Substitutions in a minibinder against a DUF4286 domain-containing protein

The target is a DUF4286 domain-containing protein from Bacteroidota.

Target sequence: MIIYNVTTKVTNNINEEWLRWMKQEHIPKIMATGLFHDFRICRLLEQDDQDGPTYSIQYFTDTLENYQTYLSEHAPALRQSSYLLFGSQFVSFRTVMQVV

Starting binder sequence: RKPELYEISDDDYNIYILITPRGNIYIFFIDKDVEDDDVESPILFIDAKTGKIYIGNMTLAEFDRLVELYR

A model of the two together, with the target as the first chain:
């Protein structure tokens, strides 16, 4: 089992709208690709969050190929939509993991 | 406080160090052969308050946007 983890820090200004959009729009669109079969969104604890919180969004799939298909065919447009809505008010970085 | 951006280069890599106004540190490692700004490259994030280090990947385009956030 493969976990596609996205760590995202958002400014306080966008936090409420970004979290609503994540749950109502962005995560559903990623799940609708059919490449991931589950997700989890968590807020990171023990962080400097004075200028905004940090989240981990984990997407679960069975194969590395599903993840690679997501990256090549879907990720560019979905990342662009995030940027168009929120500009530079968030930062994301990614880690791919395998359940052992 | 003013953000600080440093560049360290050798024959193979550019290393960018962004120090945010709150003292958080981003270290971005990009191979000099990377020409597409949508290719993911390693990034380290160091939380200044806790000293915790996070490792992941980010595109050059995303790193440029991160730098713009603090200008």
């Amino acid at each position: 089992m493969i976990i596609y983890n996205v760590t995202t820090k958002v400014t306080n200004n966008i936090n409420e709208e970004w979290l609503r959009w994540m749950k109502q729009e962005h995560i559903p669109k990623i799940m609708a690709t059919g490449l991931f079969h589950d997700f989890r969104i968590c807020r990171l604890l023990e962080q400097d969050d004075q200028d905004g919180p940090t989240y981990s969004i984990q997407y679960f799939t069975d194969t590395l190929e599903n993840y690679q298909t997501y990256l090549s065919e879907h990720a560019p447009a979905l990342r662009q939509s995030s940027y168009l809505l929120f500009g530079s008010q968030f930062v994301s970085f990614r880690t791919v993991m395998q359940v052992v | 406080r003013k953000p600080e951006l440093y560049e360290i280069s050798d024959d193979d890599y550019n290393i960018y160090i962004l120090i945010t106004p709150r003292g958080n540190i981003y270290i971005f490692f990009i191979d000099k052969d990377v020409e597409d700004d949508d290719v993911e490259s390693p990034i380290l994030f160091i939380d200044a308050k806790t000293g915790k280090i996070y490792i992941g990947n980010m595109t050059l385009a995303e790193f440029d946007r991160l730098v713009e956030l603090y200008r």

All structures and binding outcomes described here were predicted by a model, and none was measured.

1. The first variant changed the binder's Arg22 to Asn, Asp47 to Tyr, Tyr54 to Leu and Gly56 to Tyr. Arg22 had lain against the target's Asp48, Gln50 and Asp51, forming a salt bridge with Asp48, and Asp47 had hydrogen-bonded to the target's Asp48 backbone. Tyr54 had packed on the target's Leu44, Gln47 and Phe93, while Gly56 only grazed the strand around Arg94. The variant scored far below the starting design and was dropped. The model could not place it reliably, perhaps because it lost polar contacts and put a large ring where glycine had been.

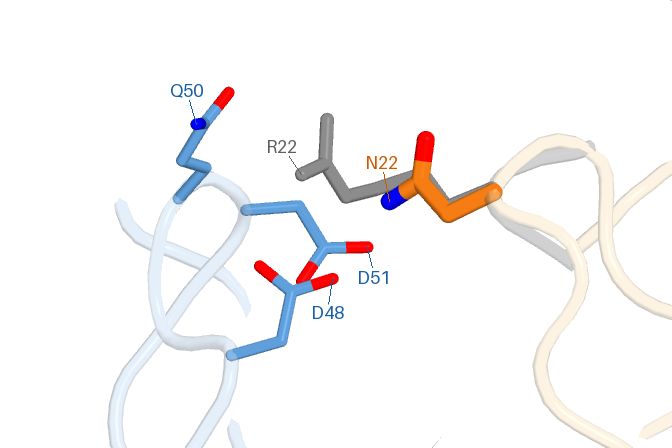
Arg22 to Asn, overlaid on the earlier pose near the target's Asp48, Gln50 and Asp51, with the old side chain gray, the new one orange and target residues blue. Here and below, any dashes link polar atoms that lie close in one sampled model; the text counts only contacts that most of the models share.

2. Next came Glu40 to Lys, Asp47 to Glu, Glu68 to Asp and Tyr70 to Met. The binder's loop residue Glu40 had formed salt bridges with the target's Arg79 and Arg94, and Asp47 had its backbone hydrogen bond; the helix positions 68 and 70 had little or no contact. By the model, this variant was much less likely to bind. No dependable pose emerged. A lysine facing arginines would replace attraction with repulsion, although that substitution was not tested alone.

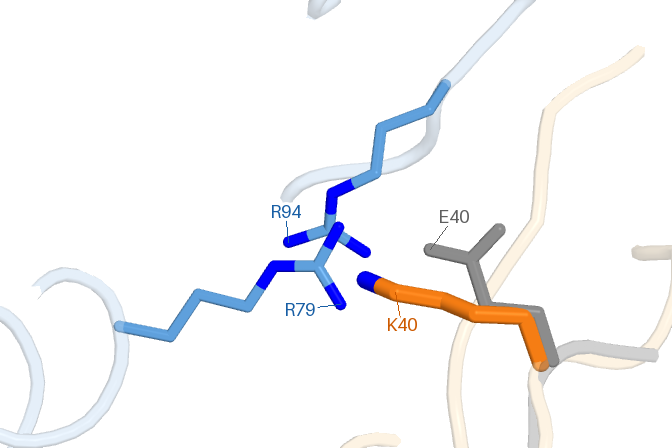
Glu40 to Lys, overlaid on the earlier pose beside the target's Arg79 and Arg94.

3. This variant combined Asn57 to Gly with Glu62 to Thr. Both binder residues had engaged the target's Arg94, Asn57 through backbone hydrogen bonding and the helix residue Glu62 through a salt bridge. The modelled interface deteriorated sharply, leaving the binder's position uncertain. Glycine may have loosened the strand pairing just as threonine removed the charge.

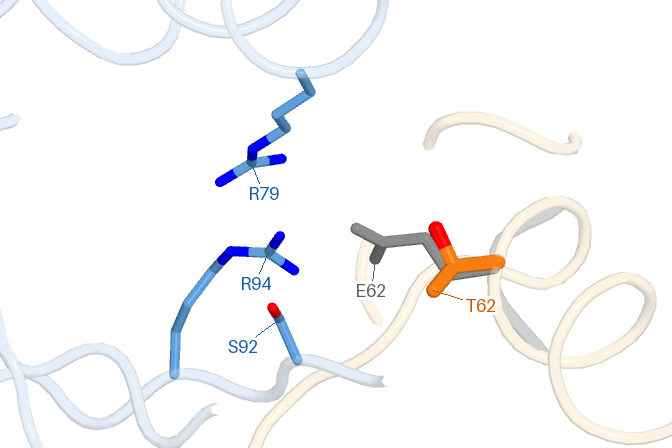
Glu62 to Thr, overlaid on the earlier pose with the target's Arg79, Ser92 and Arg94.

4. Tyr54 to His altered a binder strand residue that had packed on the target's Leu44, Gln47 and Phe93 and hydrogen-bonded to Gln47. The variant scored about level with the starting design, which was retained. Histidine kept the hydrogen bond and the Phe93 packing but lost the Leu44 contact. A smaller polar ring could apparently do most of the same job.

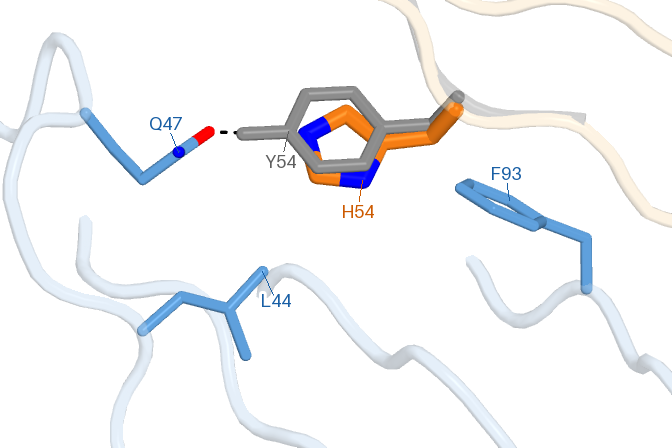
Tyr54 to His with the target's Leu44, Gln47 and Phe93.

5. The substitutions here were Glu40 to Ser, Lys49 to Leu, Leu69 to Val and Tyr70 to Ser. Glu40 had paired with the target's Arg79 and Arg94, Lys49 had rested on its Asp48, and Leu69 and Tyr70 had only brushed its surface. The model judged the variant less likely to bind and gave it no reliable placement. Removing charges that complemented the target was a plausible cause, though the effects could not be separated.

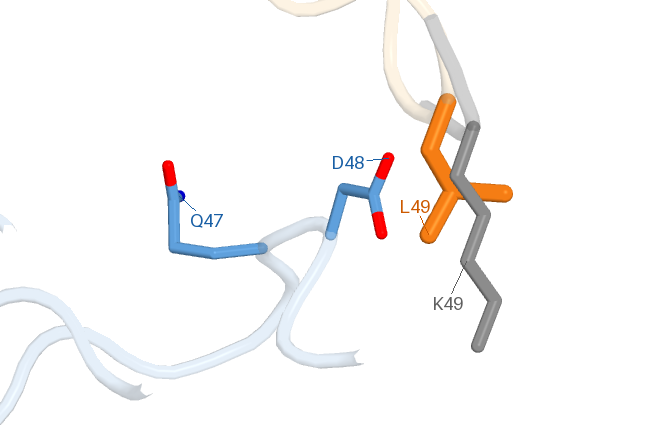
Lys49 to Leu near the target's Gln47 and Asp48.

6. Glu62 to Ser and Leu66 to Ala both shortened side chains on the binder's helix, where Glu62 had paired with the target's Arg94 and Leu66 had packed on its Val91. The modelled interface was essentially unchanged in quality, and the pair was not kept. Ser62 hardly reached Arg94, and Asn57 lost a hydrogen bond to that residue's backbone. Ala66 still met Val91, however, and the binder's Tyr26 and Leu69 gained packing on the target's Val91 and Gln89, respectively. Gains and losses may have cancelled.

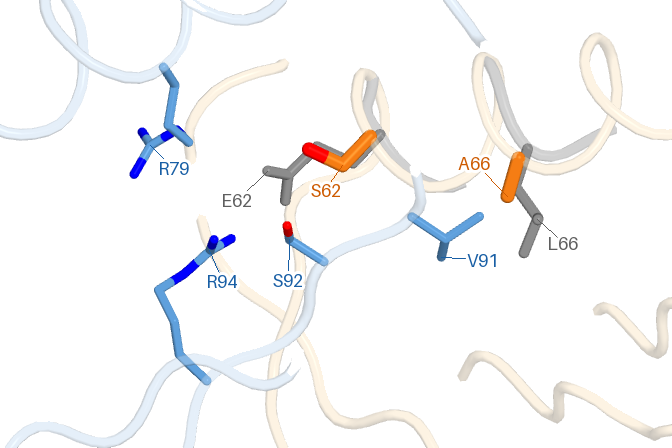
Glu62 to Ser and Leu66 to Ala with the target's Arg79, Val91, Ser92 and Arg94.

7. Asp47 to Phe replaced the binder strand residue that had hydrogen-bonded to the backbone of the target's Asp48. This variant scored below the starting design and had no trustworthy pose. Phenylalanine's side chain cannot accept that bond, and its greasy ring probably suited the polar loop poorly.

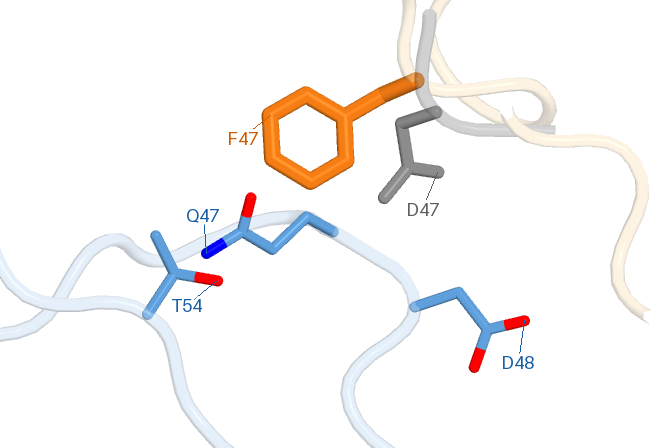
Asp47 to Phe near the target's Gln47, Asp48 and Thr54.

8. Leu66 to Ala was then made alone, at the helix position facing the target's Val91. The modelled interface improved, making this the best design so far. Alanine kept that contact and the binder's Tyr26 joined it, although Asn57 again lost a hydrogen bond. The smaller side chain probably let Val91 settle closer to the binder. Comparison with variant 6 also suggested that serine at position 62 had carried a cost.

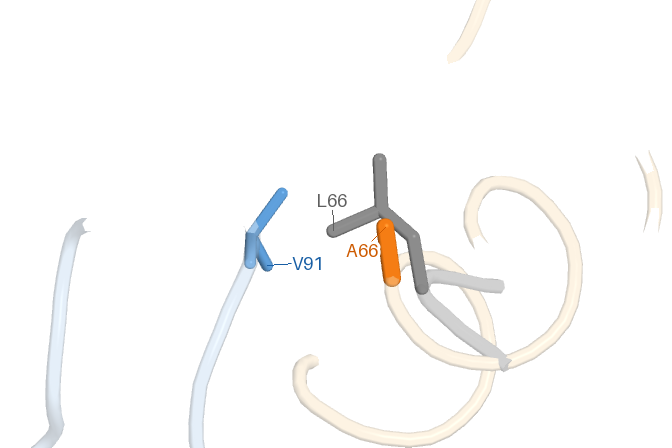
Leu66 to Ala against the target's Val91.

9. On that background, Leu69 to Met changed a residue near the end of the binder's helix that had packed on the target's Ser88. The variant was more likely to bind, by the model, and was carried forward. Methionine reached the target's Lys9, Thr11, Phe90 and Val91. Its longer, unbranched side chain seemed able to lie across neighboring strands that leucine had missed.

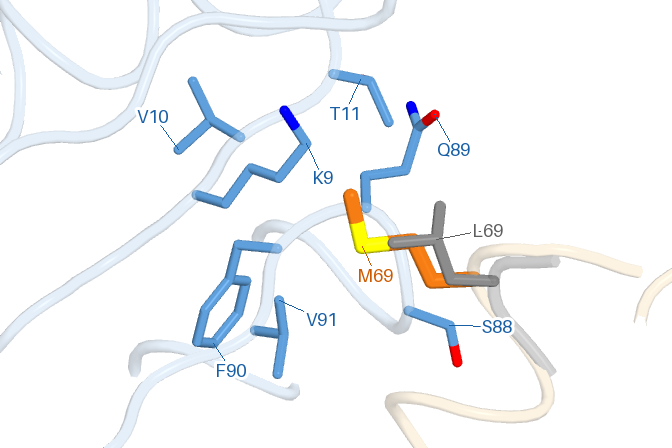
Leu69 to Met with the target's Lys9, Val10, Thr11 and Ser88 through Val91.

10. Tyr70 to Phe removed the hydroxyl from a binder residue in light contact with the target's Lys9, Asp51 and Val91. It scored below the best design so far and was discarded. Phenylalanine did pack on Lys9, so the contacts did not explain the decline.

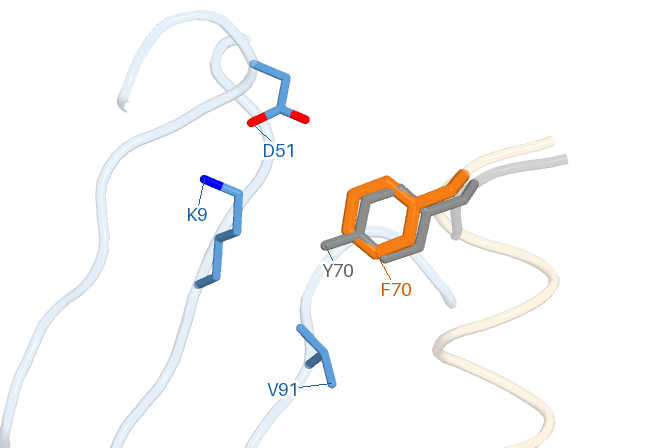
Tyr70 to Phe near the target's Lys9, Asp51 and Val91.

11. Ala66 to Arg was paired with Tyr70 to His. The binder's Ala66 had sat against the target's Val91, with Tyr70 at the edge of the same patch. The modelled interface deteriorated greatly, and no convincing pose remained. Since alanine had outscored leucine at position 66, a long, charged arginine probably fitted badly, though histidine may have contributed.

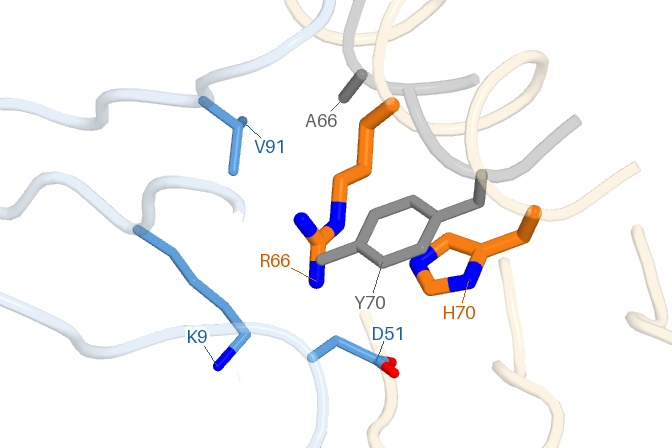
Ala66 to Arg and Tyr70 to His with the target's Lys9, Asp51 and Val91.

12. Glu40 to Gln and Lys49 to Glu changed the charge of binder loops that had contacted the target's Arg79 and Arg94, and its Asp48, respectively. By the model, binding became less likely. Gln40 only skimmed the arginines, and Glu49 put a negative charge beside Asp48. A new salt bridge from the binder's Asp38 to the target's Arg79 apparently did not make up for the poorer charge matching.

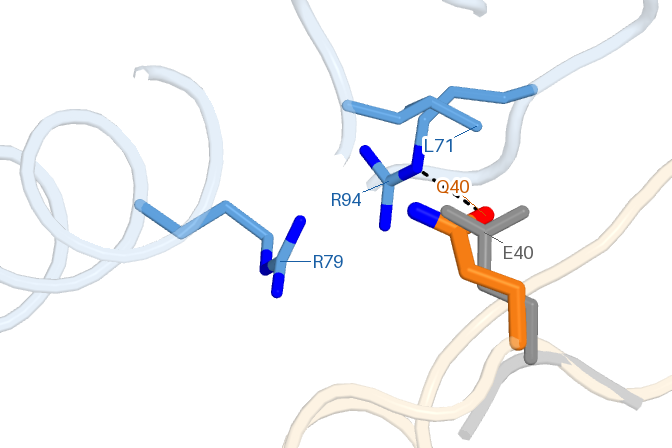
Glu40 to Gln near the target's Leu71, Arg79 and Arg94.

13. Glu62 to Arg reversed the charge of the helix residue that had paired with the target's Arg94. The variant scored far below the best design so far and could not be placed with confidence. Repulsion between arginines was the likely reason, and would explain why neutral serine had seemed less costly.

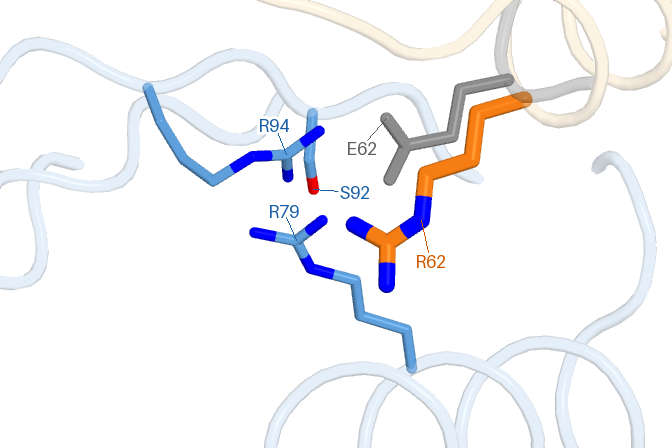
Glu62 to Arg, overlaid on the earlier pose with the target's Arg79, Ser92 and Arg94.

14. This variant introduced Tyr26 to His, Met58 to His, Thr59 to Lys and Glu68 to Met. The binder's Tyr26 and Met58 had packed on the target's Val91 and Phe93, respectively, while Thr59 had lightly touched its Arg79 and Arg94, and Glu68 its Ser88. The model found it far less likely to bind, with no settled pose. Weaker hydrophobic packing and a lysine near the arginines could both have mattered.

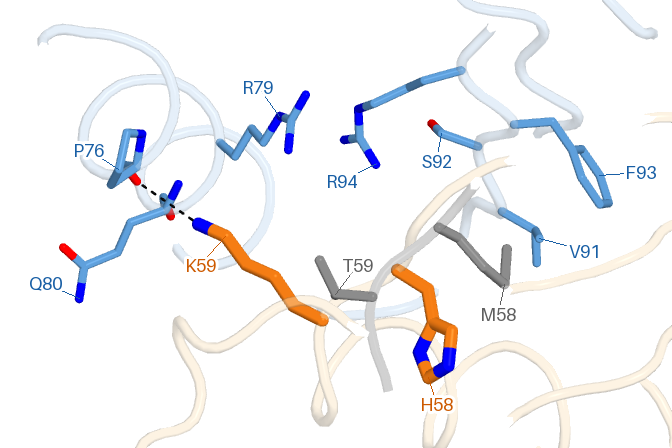
Met58 to His and Thr59 to Lys with target residues including Arg79, Phe93 and Arg94.

15. Met58 to Tyr and Glu62 to Tyr replaced binder residues that had packed on the target's Phe93 and paired with its Arg94. A steep deterioration of the modelled interface followed, and the pose was uncertain. The salt bridge was no longer possible, and the large rings may have crowded the target's strand.

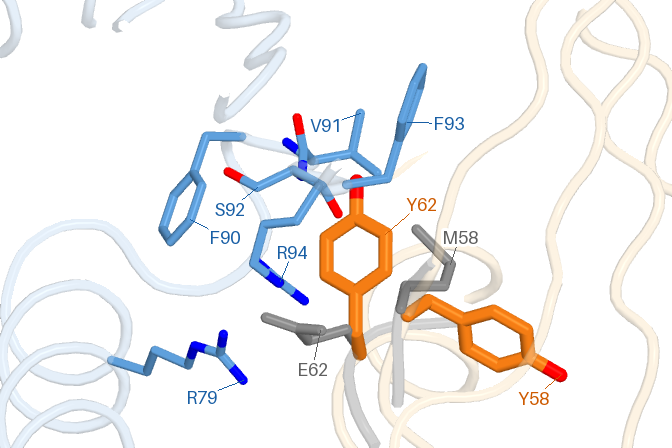
Glu62 to Tyr and Met58 to Tyr, overlaid on the earlier pose with the target's Arg79 and Phe90 through Arg94.

16. Glu35 to Lys, in a binder loop, came with Ile53 to Val, in a strand. Neither old residue had made lasting contact with the target. The variant scored above the best design so far and replaced it. The new residues made no lasting contact either, so any benefit was presumably indirect, perhaps through the binder's fold or overall charge.

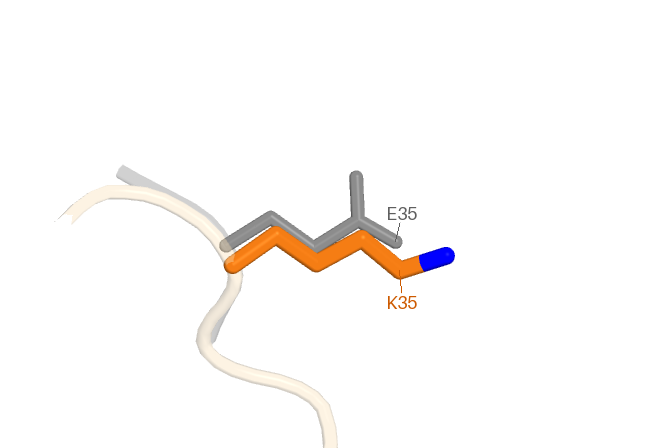
Glu35 to Lys, with no target residue close enough to be drawn.

17. The binder then received Lys2 to Glu, Ile43 to Leu, Thr50 to Ser and Lys52 to Asn. Ile43 had packed on the target's Phe93, Lys52 had formed a salt bridge with its Glu46, Thr50 had grazed its Glu46 and Gln47, and Lys2 had no steady contact. The modelled interface improved, and all four were kept. Leu43 stayed on Phe93, while the Glu46 salt bridge and the contact of the binder's Met69 with the target's Ser88 disappeared. The binder's Lys49 and Tyr54 now packed on the target's Gln47, with Tyr54 regaining its hydrogen bond. A closer fit around Gln47 may have helped, but no single substitution could be credited.

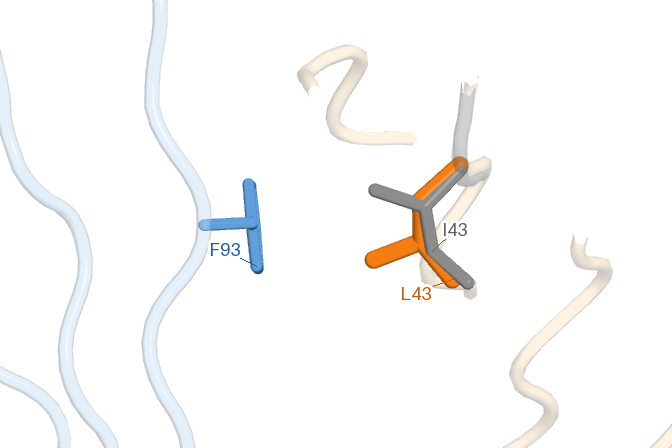
Ile43 to Leu against the target's Phe93.

Variant 17 was the best design overall and was far more likely to bind, by the model, than the starting design. Its confidently predicted complex carried Lys2 to Glu, Glu35 to Lys, Ile43 to Leu, Thr50 to Ser, Lys52 to Asn, Ile53 to Val, Leu66 to Ala and Leu69 to Met.

Final binder sequence: REPELYEISDDDYNIYILITPRGNIYIFFIDKDVKDDDVESPLLFIDAKSGNVYIGNMTLAEFDRAVEMYR

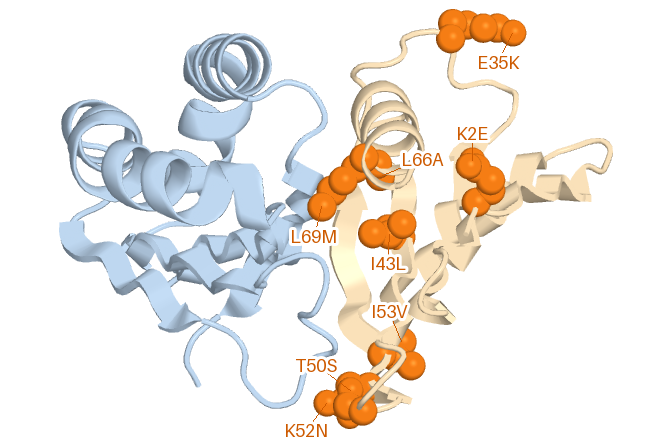
The final complex, with the target pale blue, the binder pale orange and side chains that differ from the start shown as orange spheres.

The predictions favored a binder that paired a strand with the target's Arg94 and Thr95, through binder positions 57 and 55, and covered the nearby hydrophobic residues. The target's Phe93 was met by the binder's Leu43, Phe45, Met58 and Tyr54, where histidine also served. Around the target's Val91, the model preferred a small Ala66, which appeared to admit Tyr26, and a long, flexible Met69.

At the edges, the predictions favored complementary charge: the binder's Glu40 and Glu62 faced the target's Arg79 and Arg94, while Arg22, Lys49 and the hydrogen-bonding Asp47 met the loop around the target's Asp48. The salt bridge to the target's Glu46 appeared dispensable. Single substitutions argued against arginine at binder position 62 and phenylalanine at 47 or 70. Less directly, combined ones argued against bulk at 66, loss of the acid at 40, an acid at 49 and replacement of Met58 with histidine or tyrosine.